Substitutions in a nanobody against a DUF3783 domain-containing protein

The target is a DUF3783 domain-containing protein.

Target sequence: MILIYLGAQHTQQSTYQQVLQTMQLPVRFLSDAQTEATLNELFEHREHEQHAHPLSHPLMVMKDVSDAQFQRIMQQFHANGLSMERKAMWTIHNQDWSFARLAEEIEEEHRYFADREQLYAIFSASNHKDPQAYAPASWKAYAATLTRLYGQLARQEPSPQELKAMLEEAKAAEAALLPRSILNTDQ

Starting nanobody, numbered sequentially along the chain: QVQLQESGGGLVQAGGSLRLSCAASGTTISSYYSGWYRQAPGKEREFVATISRGGTTNYADSVKGRFTISRDNAKNTVYLQMNSLKPEDTAVYYCAVFRPGDPDLDYWGQGTQVTVSS

Here is the predicted structure of the unmutated complex.
Amino acid sequence: MILIYLGAQHTQQSTYQQVLQTMQLPVRFLSDAQTEATLNELFEHREHEQHAHPLSHPLMVMKDVSDAQFQRIMQQFHANGLSMERKAMWTIHNQDWSFARLAEEIEEEHRYFADREQLYAIFSASNHKDPQAYAPASWKAYAATLTRLYGQLARQEPSPQELKAMLEEAKAAEAALLPRSILNTDQ
Amino acid sequence: QVQLQESGGGLVQAGGSLRLSCAASGTTISSYYSGWYRQAPGKEREFVATISRGGTTNYADSVKGRFTISRDNAKNTVYLQMNSLKPEDTAVYYCAVFRPGDPDLDYWGQGTQVTVSS
């Protein structure tokens, strides 16, 4: 069985339903008034309506869906112009989480990996910079900062808060680079 | 290969304390949620405590204020400090590491017995 919250994308509901019905996969579409119910309550139709709690993104939660079925679902969604970027399976760990709590944890995971990609992009960009194009002191500070951050990331996966701080530090170091011509004196 | 090894279980009198440990190998536990679950004879496995990647903790109502989950990333180990133990805490305790909504990244230890005598 599949739970789908669409929010602002609710006009796509019939297309989602047709694809999943063709695959013989039962689906339930959730309103804003149902997002505070637990996954088990929603899968068992035991939820009570609550105050509306809209979510920032569509979310699909699957129970008893195999890896092969999941891959076919994603292929069929793509073929029908559908994009479900937030997906999860029901587990013993999340069964008593509210749908909204699971959505928040999935969003935190997406933000974490997006920040991680940005940090690695800054490291990669540093390999294409010519040290001689920059003032020596500013280059030395920049290179020291990135070397330290790269070492920190290699030693242990940071917490979300640590990663955000590392990314902001890397951005600040890149922004502080001075072209050699800017530091040019009349001498 | 991911492996989880629990230790620290045993027999304790009511009101006593135990500290469970779960040492992980084959992965870095800071990449996962870590949790403790328990199963008493004839009952379903139940949630006890979790700690998120960012260090946010959650507890079952039955253990709030008595149990503390923690993680030492340098030792790749998760702990459960159990204080003010009651006979109803008697169970096999399981360590788990997982990601939200991904059963393929869901690992369990073998369990350790905790027995609380009255």

All structures and binding effects described here are computed predictions, not experimental measurements.

Step 1. The predicted interaction between the target and the Arg99Leu variant suffers badly. In the starting design, which is the first baseline, Arg99 in the binder's CDR3 loop lies against target Phe113. With leucine there, the nanobody has no reliably modelled position on the target. Leucine could in principle cover an aromatic ring, so the loss suggests that arginine's charge or reach matters too. Arg99 stays.

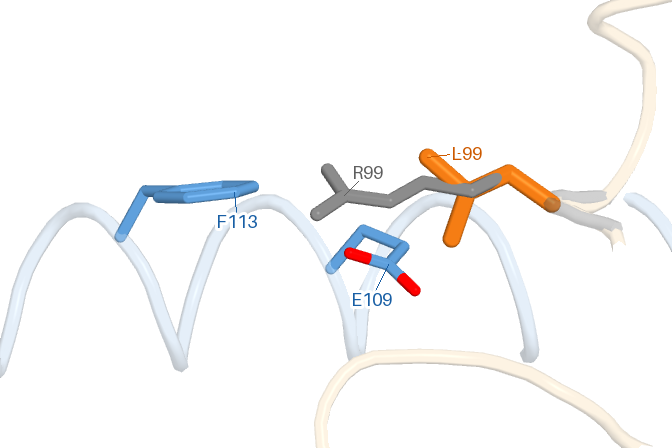
Binder Arg99Leu near target Glu109 and Phe113, with the old side chain in gray, the new one in orange and target residues in blue. These views use one predicted model apiece and draw its polar contacts as dashes; some don't hold up in repeat predictions, and the text doesn't count them.

Step 2. Predicted binding verdict for Asp106Asn in the binder: worsened. Asp106, in CDR3, hydrogen-bonds to target His93 and fits closely against it. Asparagine keeps the hydrogen bond but loses the close fit. As the side chains are nearly the same size, the likely lesson is that a carboxylate suits this histidine better than a neutral amide does. The baseline keeps Asp106.

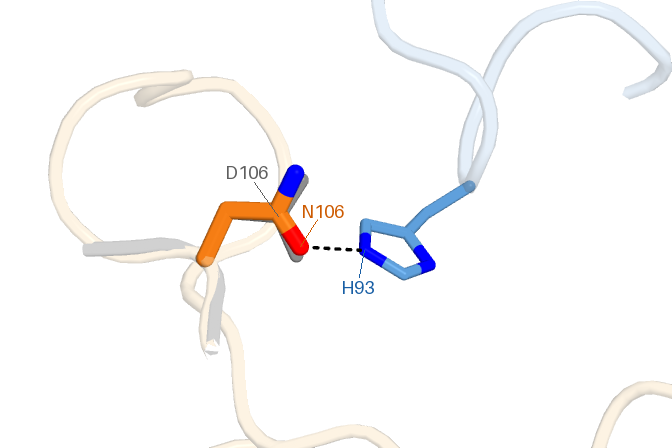
Binder Asp106Asn beside target His93.

Step 3. For the binder carrying Gly101Leu, the modelled association with the target is strongly disfavored relative to the baseline. Gly101, in CDR3, makes a main-chain hydrogen bond with the backbone of target Met89. The variant yields no dependable complex, so its contacts cannot be read. A branched, nonpolar side chain may be hard to accommodate where the backbones meet. The substitution is dropped.

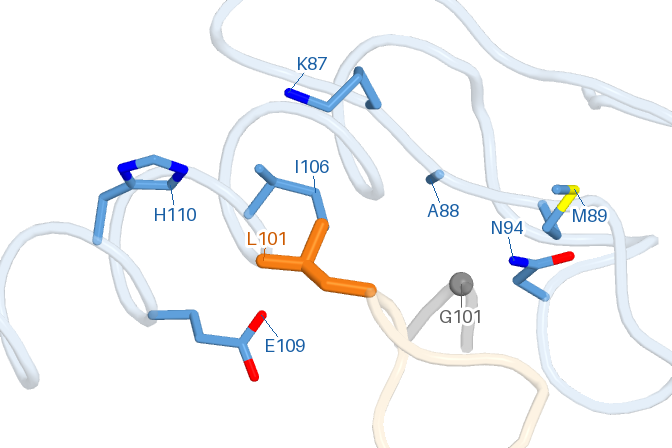
Binder Gly101Leu, overlaid on the baseline pose, among target Ala88, Met89, Ile106 and Glu109.

Step 4. The expected consequence of Pro103Ala is weakened binding. Pro103, in CDR3, rests on target Met89 and Thr91, whereas the smaller alanine only grazes Thr91. Elsewhere, binder Arg53 gains a salt bridge to target Glu109, but this does not make up the difference. The proline ring probably supplies both contact surface and a restraint on the loop, and it is retained.

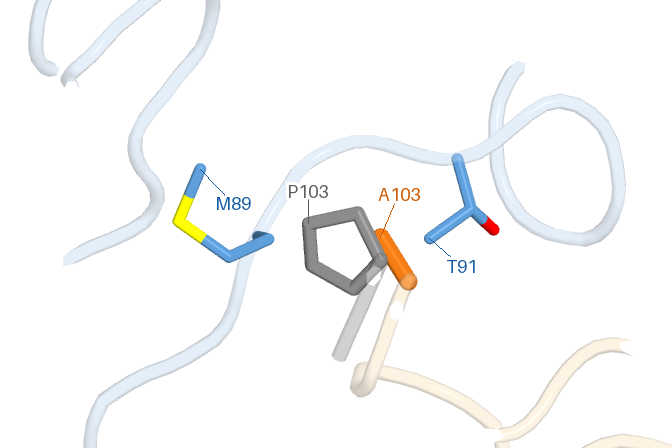
Binder Pro103Ala next to target Met89 and Thr91.

Step 5. The Gly101His variant is predicted to bind more strongly than the baseline. Histidine preserves the backbone hydrogen bond with target Met89, settles against target Ala88, Leu102 and Ile106, and hydrogen-bonds to target Glu109. Next door, binder Pro100 gains backbone hydrogen bonds to target Thr91 and Asn94 and gives up its contact with target Glu105. Given the result with leucine, bulk alone seems insufficient: a flat ring with polar nitrogens appears to suit both the nonpolar patch and the acid beside it. Gly101His joins the baseline.

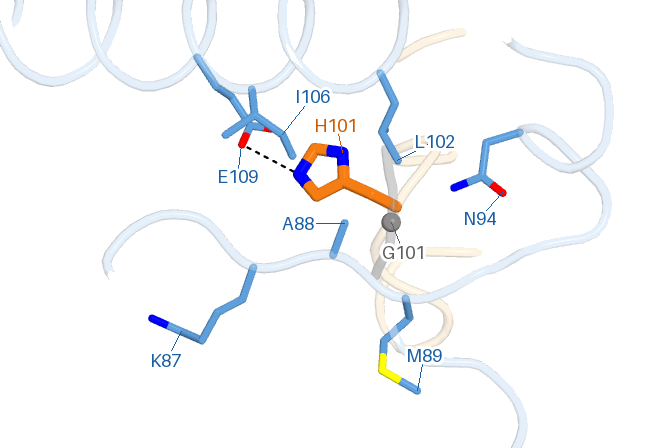
Binder Gly101His among target Ala88, Met89, Leu102, Ile106 and Glu109.

Step 6. When Asn58Asp is introduced into the baseline, computed binding to the target improves. Asn58, in CDR2, makes only glancing contact with target Arg101, while aspartate forms a salt bridge with it. The shape of the side chain hardly changes, so the gain most likely comes from placing a negative charge near the arginine. Asn58Asp is carried forward with Gly101His.

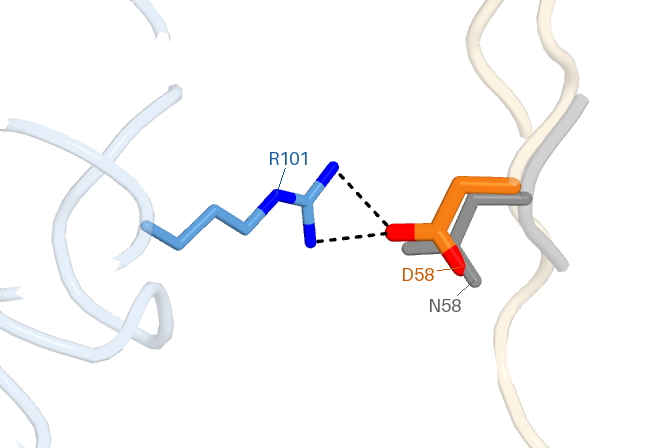
Binder Asn58Asp beside target Arg101.

Step 7. The modelled interaction between the target and the Asp102Tyr variant suffers greatly. At this CDR3 position, aspartate and tyrosine alike only brush target Thr91, and the other change is that binder Pro100 regains contact with target Glu105. These contacts do not explain so large a loss. Aspartate may help to set the shape of the loop, and it stays in the baseline.

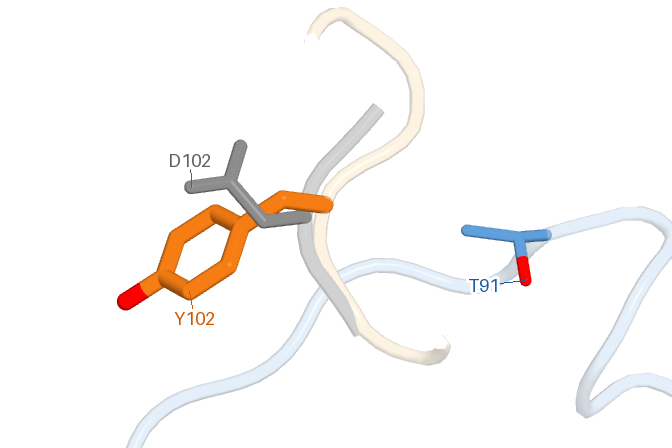
Binder Asp102Tyr near target Thr91.

Step 8. Computed binding verdict for Arg53Asn in the binder: worsened. Arg53, in CDR2, lies against target Tyr112 in the starting design, but in the current baseline it forms salt bridges with target Glu105 and Glu108. Asparagine loses these and touches target Pro160 instead. A short, neutral side chain seems a poorer match for this acidic helix face, and Arg53 is kept.

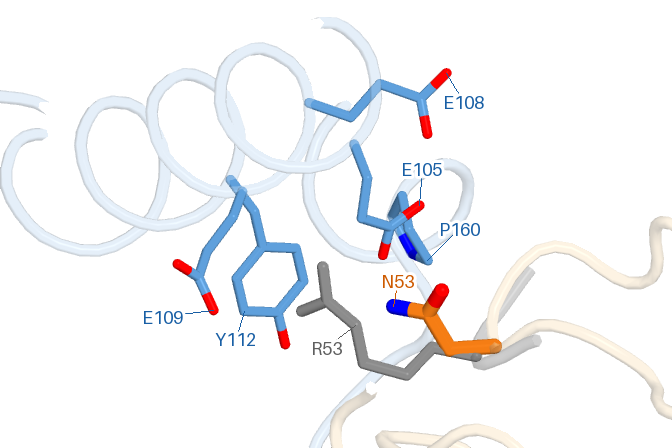
Binder Arg53Asn with target Glu105, Glu108, Tyr112 and Pro160.

Step 9. For the binder carrying Asp102Leu, the predicted association is heavily disfavored relative to the baseline. Like aspartate, leucine scarcely reaches target Thr91. Binder Pro100 picks up contact with target Glu105, and binder Asp104 no longer sits close to the like charge of target Asp67. Neither change looks harmful, so the contacts again leave the result unexplained. With tyrosine and leucine both costly, Asp102 may serve a structural or electrostatic role, and it is retained.

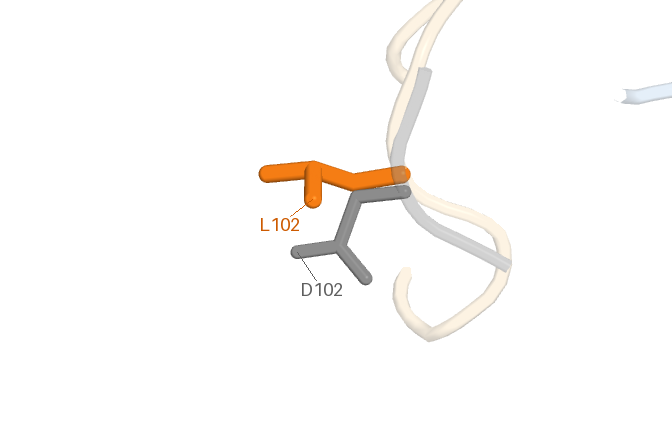
Binder Asp102Leu, with no target residue close enough to be drawn.

Step 10. The predicted consequence of Pro100Arg is greatly weakened binding. In the baseline, this CDR3 proline lies against target Trp97 while its backbone hydrogen-bonds to target Thr91 and Asn94. The arginine variant cannot be placed on the target with confidence. A long, flexible, charged side chain probably reproduces neither the compact fit against tryptophan nor the backbone geometry that proline imposes. The baseline is unchanged.

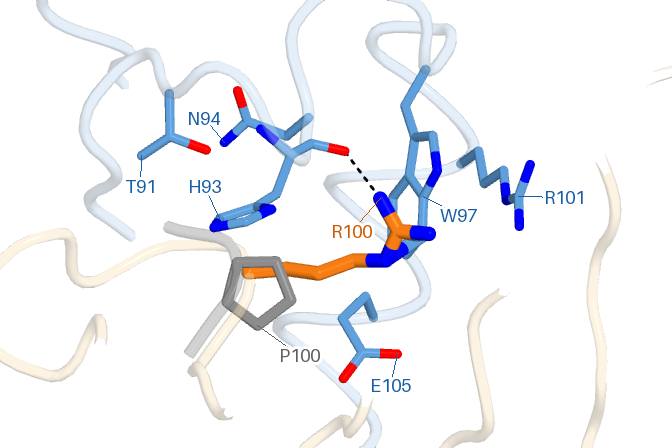
Binder Pro100Arg among target Thr91, Asn94, Trp97 and Glu105.

Step 11. The Arg53Ser variant is expected to bind more weakly than the baseline. Serine behaves much as asparagine does, trading the salt bridges to target Glu105 and Glu108 for contact with target Pro160. This supports the inference that a small polar group cannot stand in for arginine's length and positive charge. The substitution is not adopted.

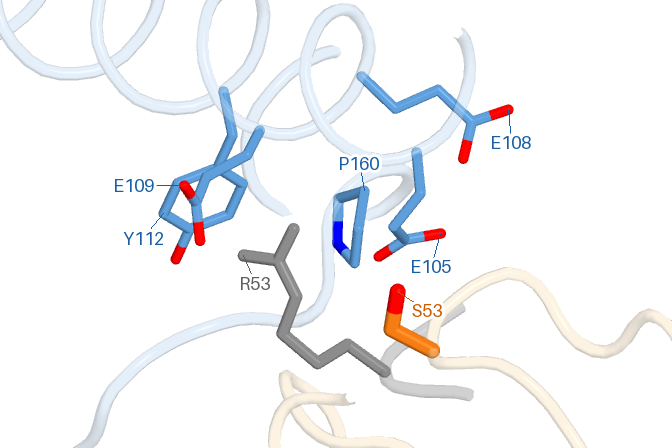
Binder Arg53Ser with target Glu105, Glu108, Tyr112 and Pro160.

Step 12. When Gly54Tyr is introduced into the baseline, modelled binding declines. The backbone of Gly54, in CDR2, hydrogen-bonds to target Gln161. Tyrosine lays its side chain against target Glu108 and Pro160, but that hydrogen bond disappears. Glycine may permit a close approach or a loop turn that is worth more than the added surface. Gly54 stays.

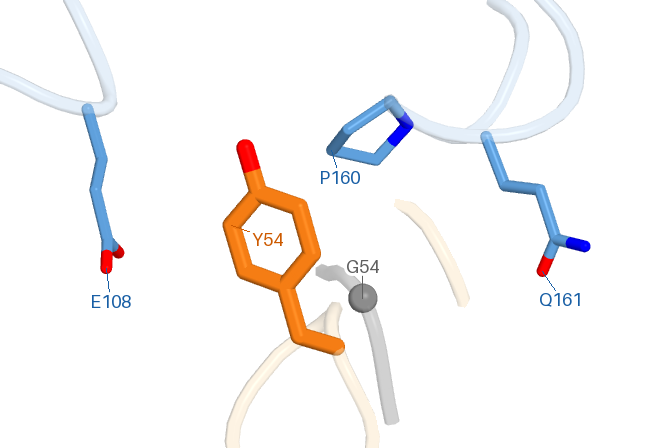
Binder Gly54Tyr near target Glu108, Pro160 and Gln161.

Step 13. The computed interaction between the target and the Pro100Asp variant suffers severely. No trustworthy bound arrangement emerges to compare with proline's contacts to target Thr91, Asn94 and Trp97. An acid could be repelled by nearby target Glu105 and Glu109, but arginine also fares badly here, so loss of the proline ring is the simpler explanation. Pro100 is kept.

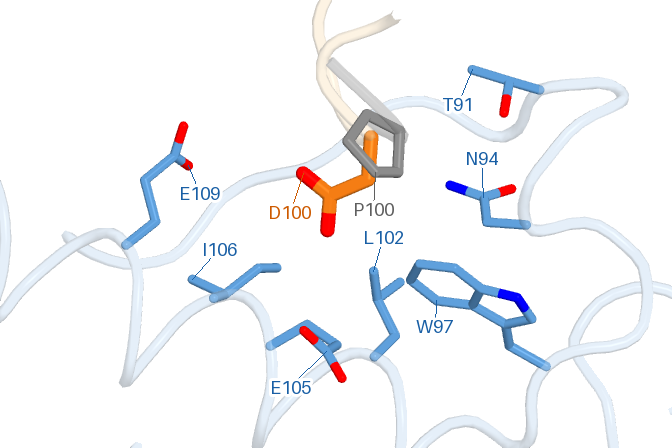
Binder Pro100Asp among target Thr91, Asn94, Trp97, Glu105 and Glu109.

Step 14. Predicted binding verdict for Phe98Glu in the binder: much worsened. Phe98, in CDR3, presses against target His93, as do binder Tyr37, Asp106 and Trp108. With glutamate, the binding mode becomes uncertain. Although an acid suits this histidine at binder position 106, position 98 appears to need an aromatic or large nonpolar surface. The substitution is set aside.

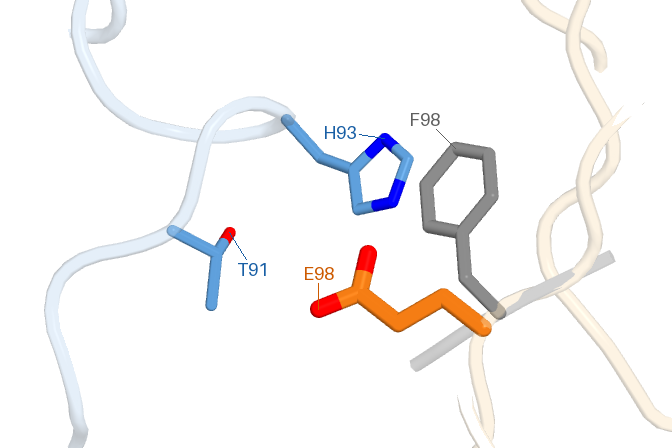
Binder Phe98Glu, overlaid on the baseline pose, near target Thr91 and His93.

Step 15. For the binder carrying Pro100Leu, the expected association is strongly disfavored relative to the baseline. Leucine might seem able to take over proline's contact with target Trp97, yet the variant has no convincing modelled complex. Basic, acidic and nonpolar replacements now give the same result. This points to proline's shape and rigidity, which plausibly hold the backbone toward target Thr91 and Asn94. Pro100 remains.

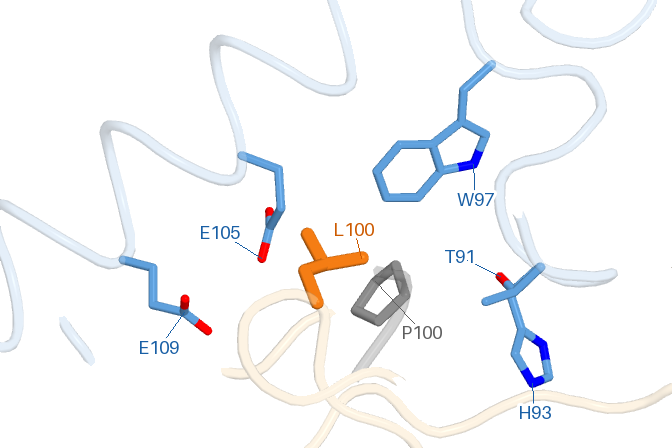
Binder Pro100Leu, overlaid on the baseline pose, near target Thr91, His93 and Trp97.

Step 16. The modelled consequence of Arg53Lys is preserved binding, about level with the baseline. Lysine lies along target Tyr112 and Pro160 and lacks arginine's salt bridges to target Glu105 and Glu108. Those particular bridges therefore seem dispensable. What lysine shares with arginine, and asparagine and serine lack, is a long side chain carrying positive charge near an acidic surface. With no clear gain, the baseline keeps Arg53.

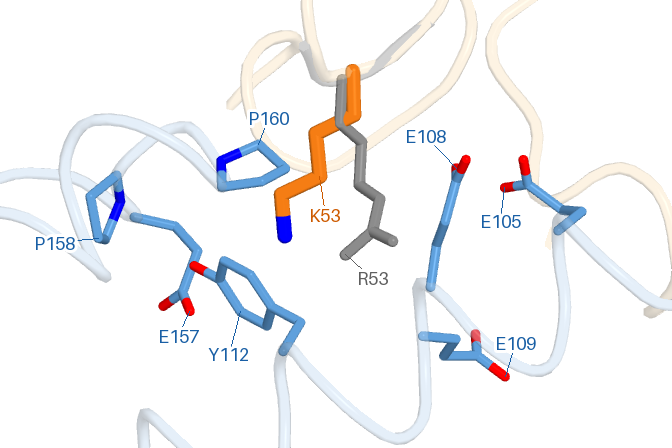
Binder Arg53Lys with target Glu105, Glu108, Tyr112 and Pro160.

Step 17. The Phe98Thr variant is predicted to bind far more weakly than the baseline. It removes the ring that meets target His93, and the nanobody's placement becomes unreliable. Threonine is uncharged, so the similar loss with glutamate is unlikely to be a matter of charge alone. Both lack phenylalanine's broad aromatic face, which is probably what the histidine needs. Phe98 is retained.

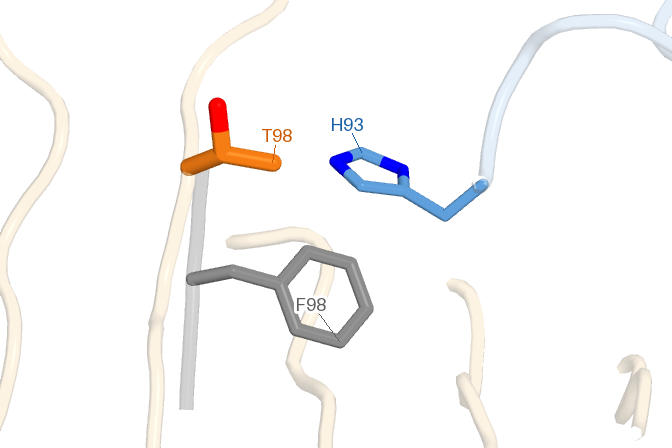
Binder Phe98Thr beside target His93.

The best design overall is the starting nanobody with Gly101His and Asn58Asp. Its predicted binding is far better than that of the start, and its interface is modelled with confidence.

Final sequence: QVQLQESGGGLVQAGGSLRLSCAASGTTISSYYSGWYRQAPGKEREFVATISRGGTTDYADSVKGRFTISRDNAKNTVYLQMNSLKPEDTAVYYCAVFRPHDPDLDYWGQGTQVTVSS

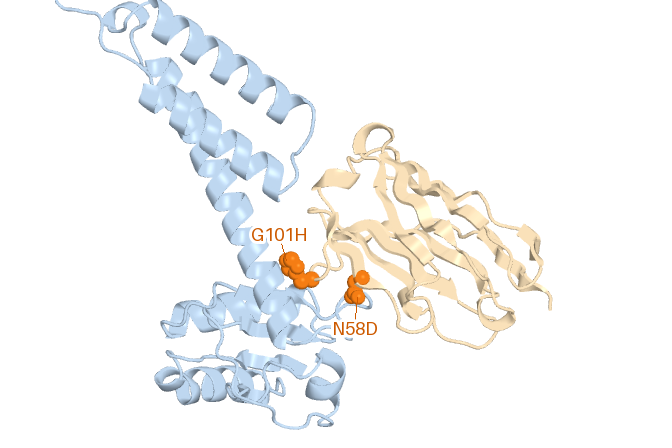
The whole final complex, with the target in pale blue, the binder in pale orange and the side chains from Asn58Asp and Gly101His as orange spheres.

Against this target, the predictions favor an interface built around CDR3. They call for an aromatic ring at binder position 98 against target His93, and for arginine at 99, which in the final design forms a salt bridge with target Glu109. Proline is preferred at binder positions 100 and 103, the first against target Trp97 and the second against target Met89 and Thr91. At binder position 101, histidine is the best residue tried, apparently because it combines nonpolar contact with a hydrogen bond to target Glu109 and leaves the backbone pairing intact. Aspartate is favored at binder position 106, facing target His93, and also at 102, for reasons the contacts do not reveal.

In CDR2, the predictions favor complementary charge: an acid at binder position 58 for target Arg101, and arginine or lysine at 53 near the target's acidic helix. Glycine is preferred to tyrosine at binder position 54, where the backbone reaches target Gln161. The final model also places CDR1 Ser30 and Ser31 at target Glu157, CDR1 Tyr33 at target Trp97 and Glu105, and framework Tyr37, Arg45 and Trp108 around target Ile92 and His93, though no substitution tests these positions.

The predictions argue against replacing the CDR3 prolines, removing the ring at binder position 98, putting leucine at 99 or 101, adding a bulky uncharged residue at 102, or using a short neutral one at 53. They favor additions that match the local charge and hydrogen-bonding partners while preserving the backbone contacts already in place.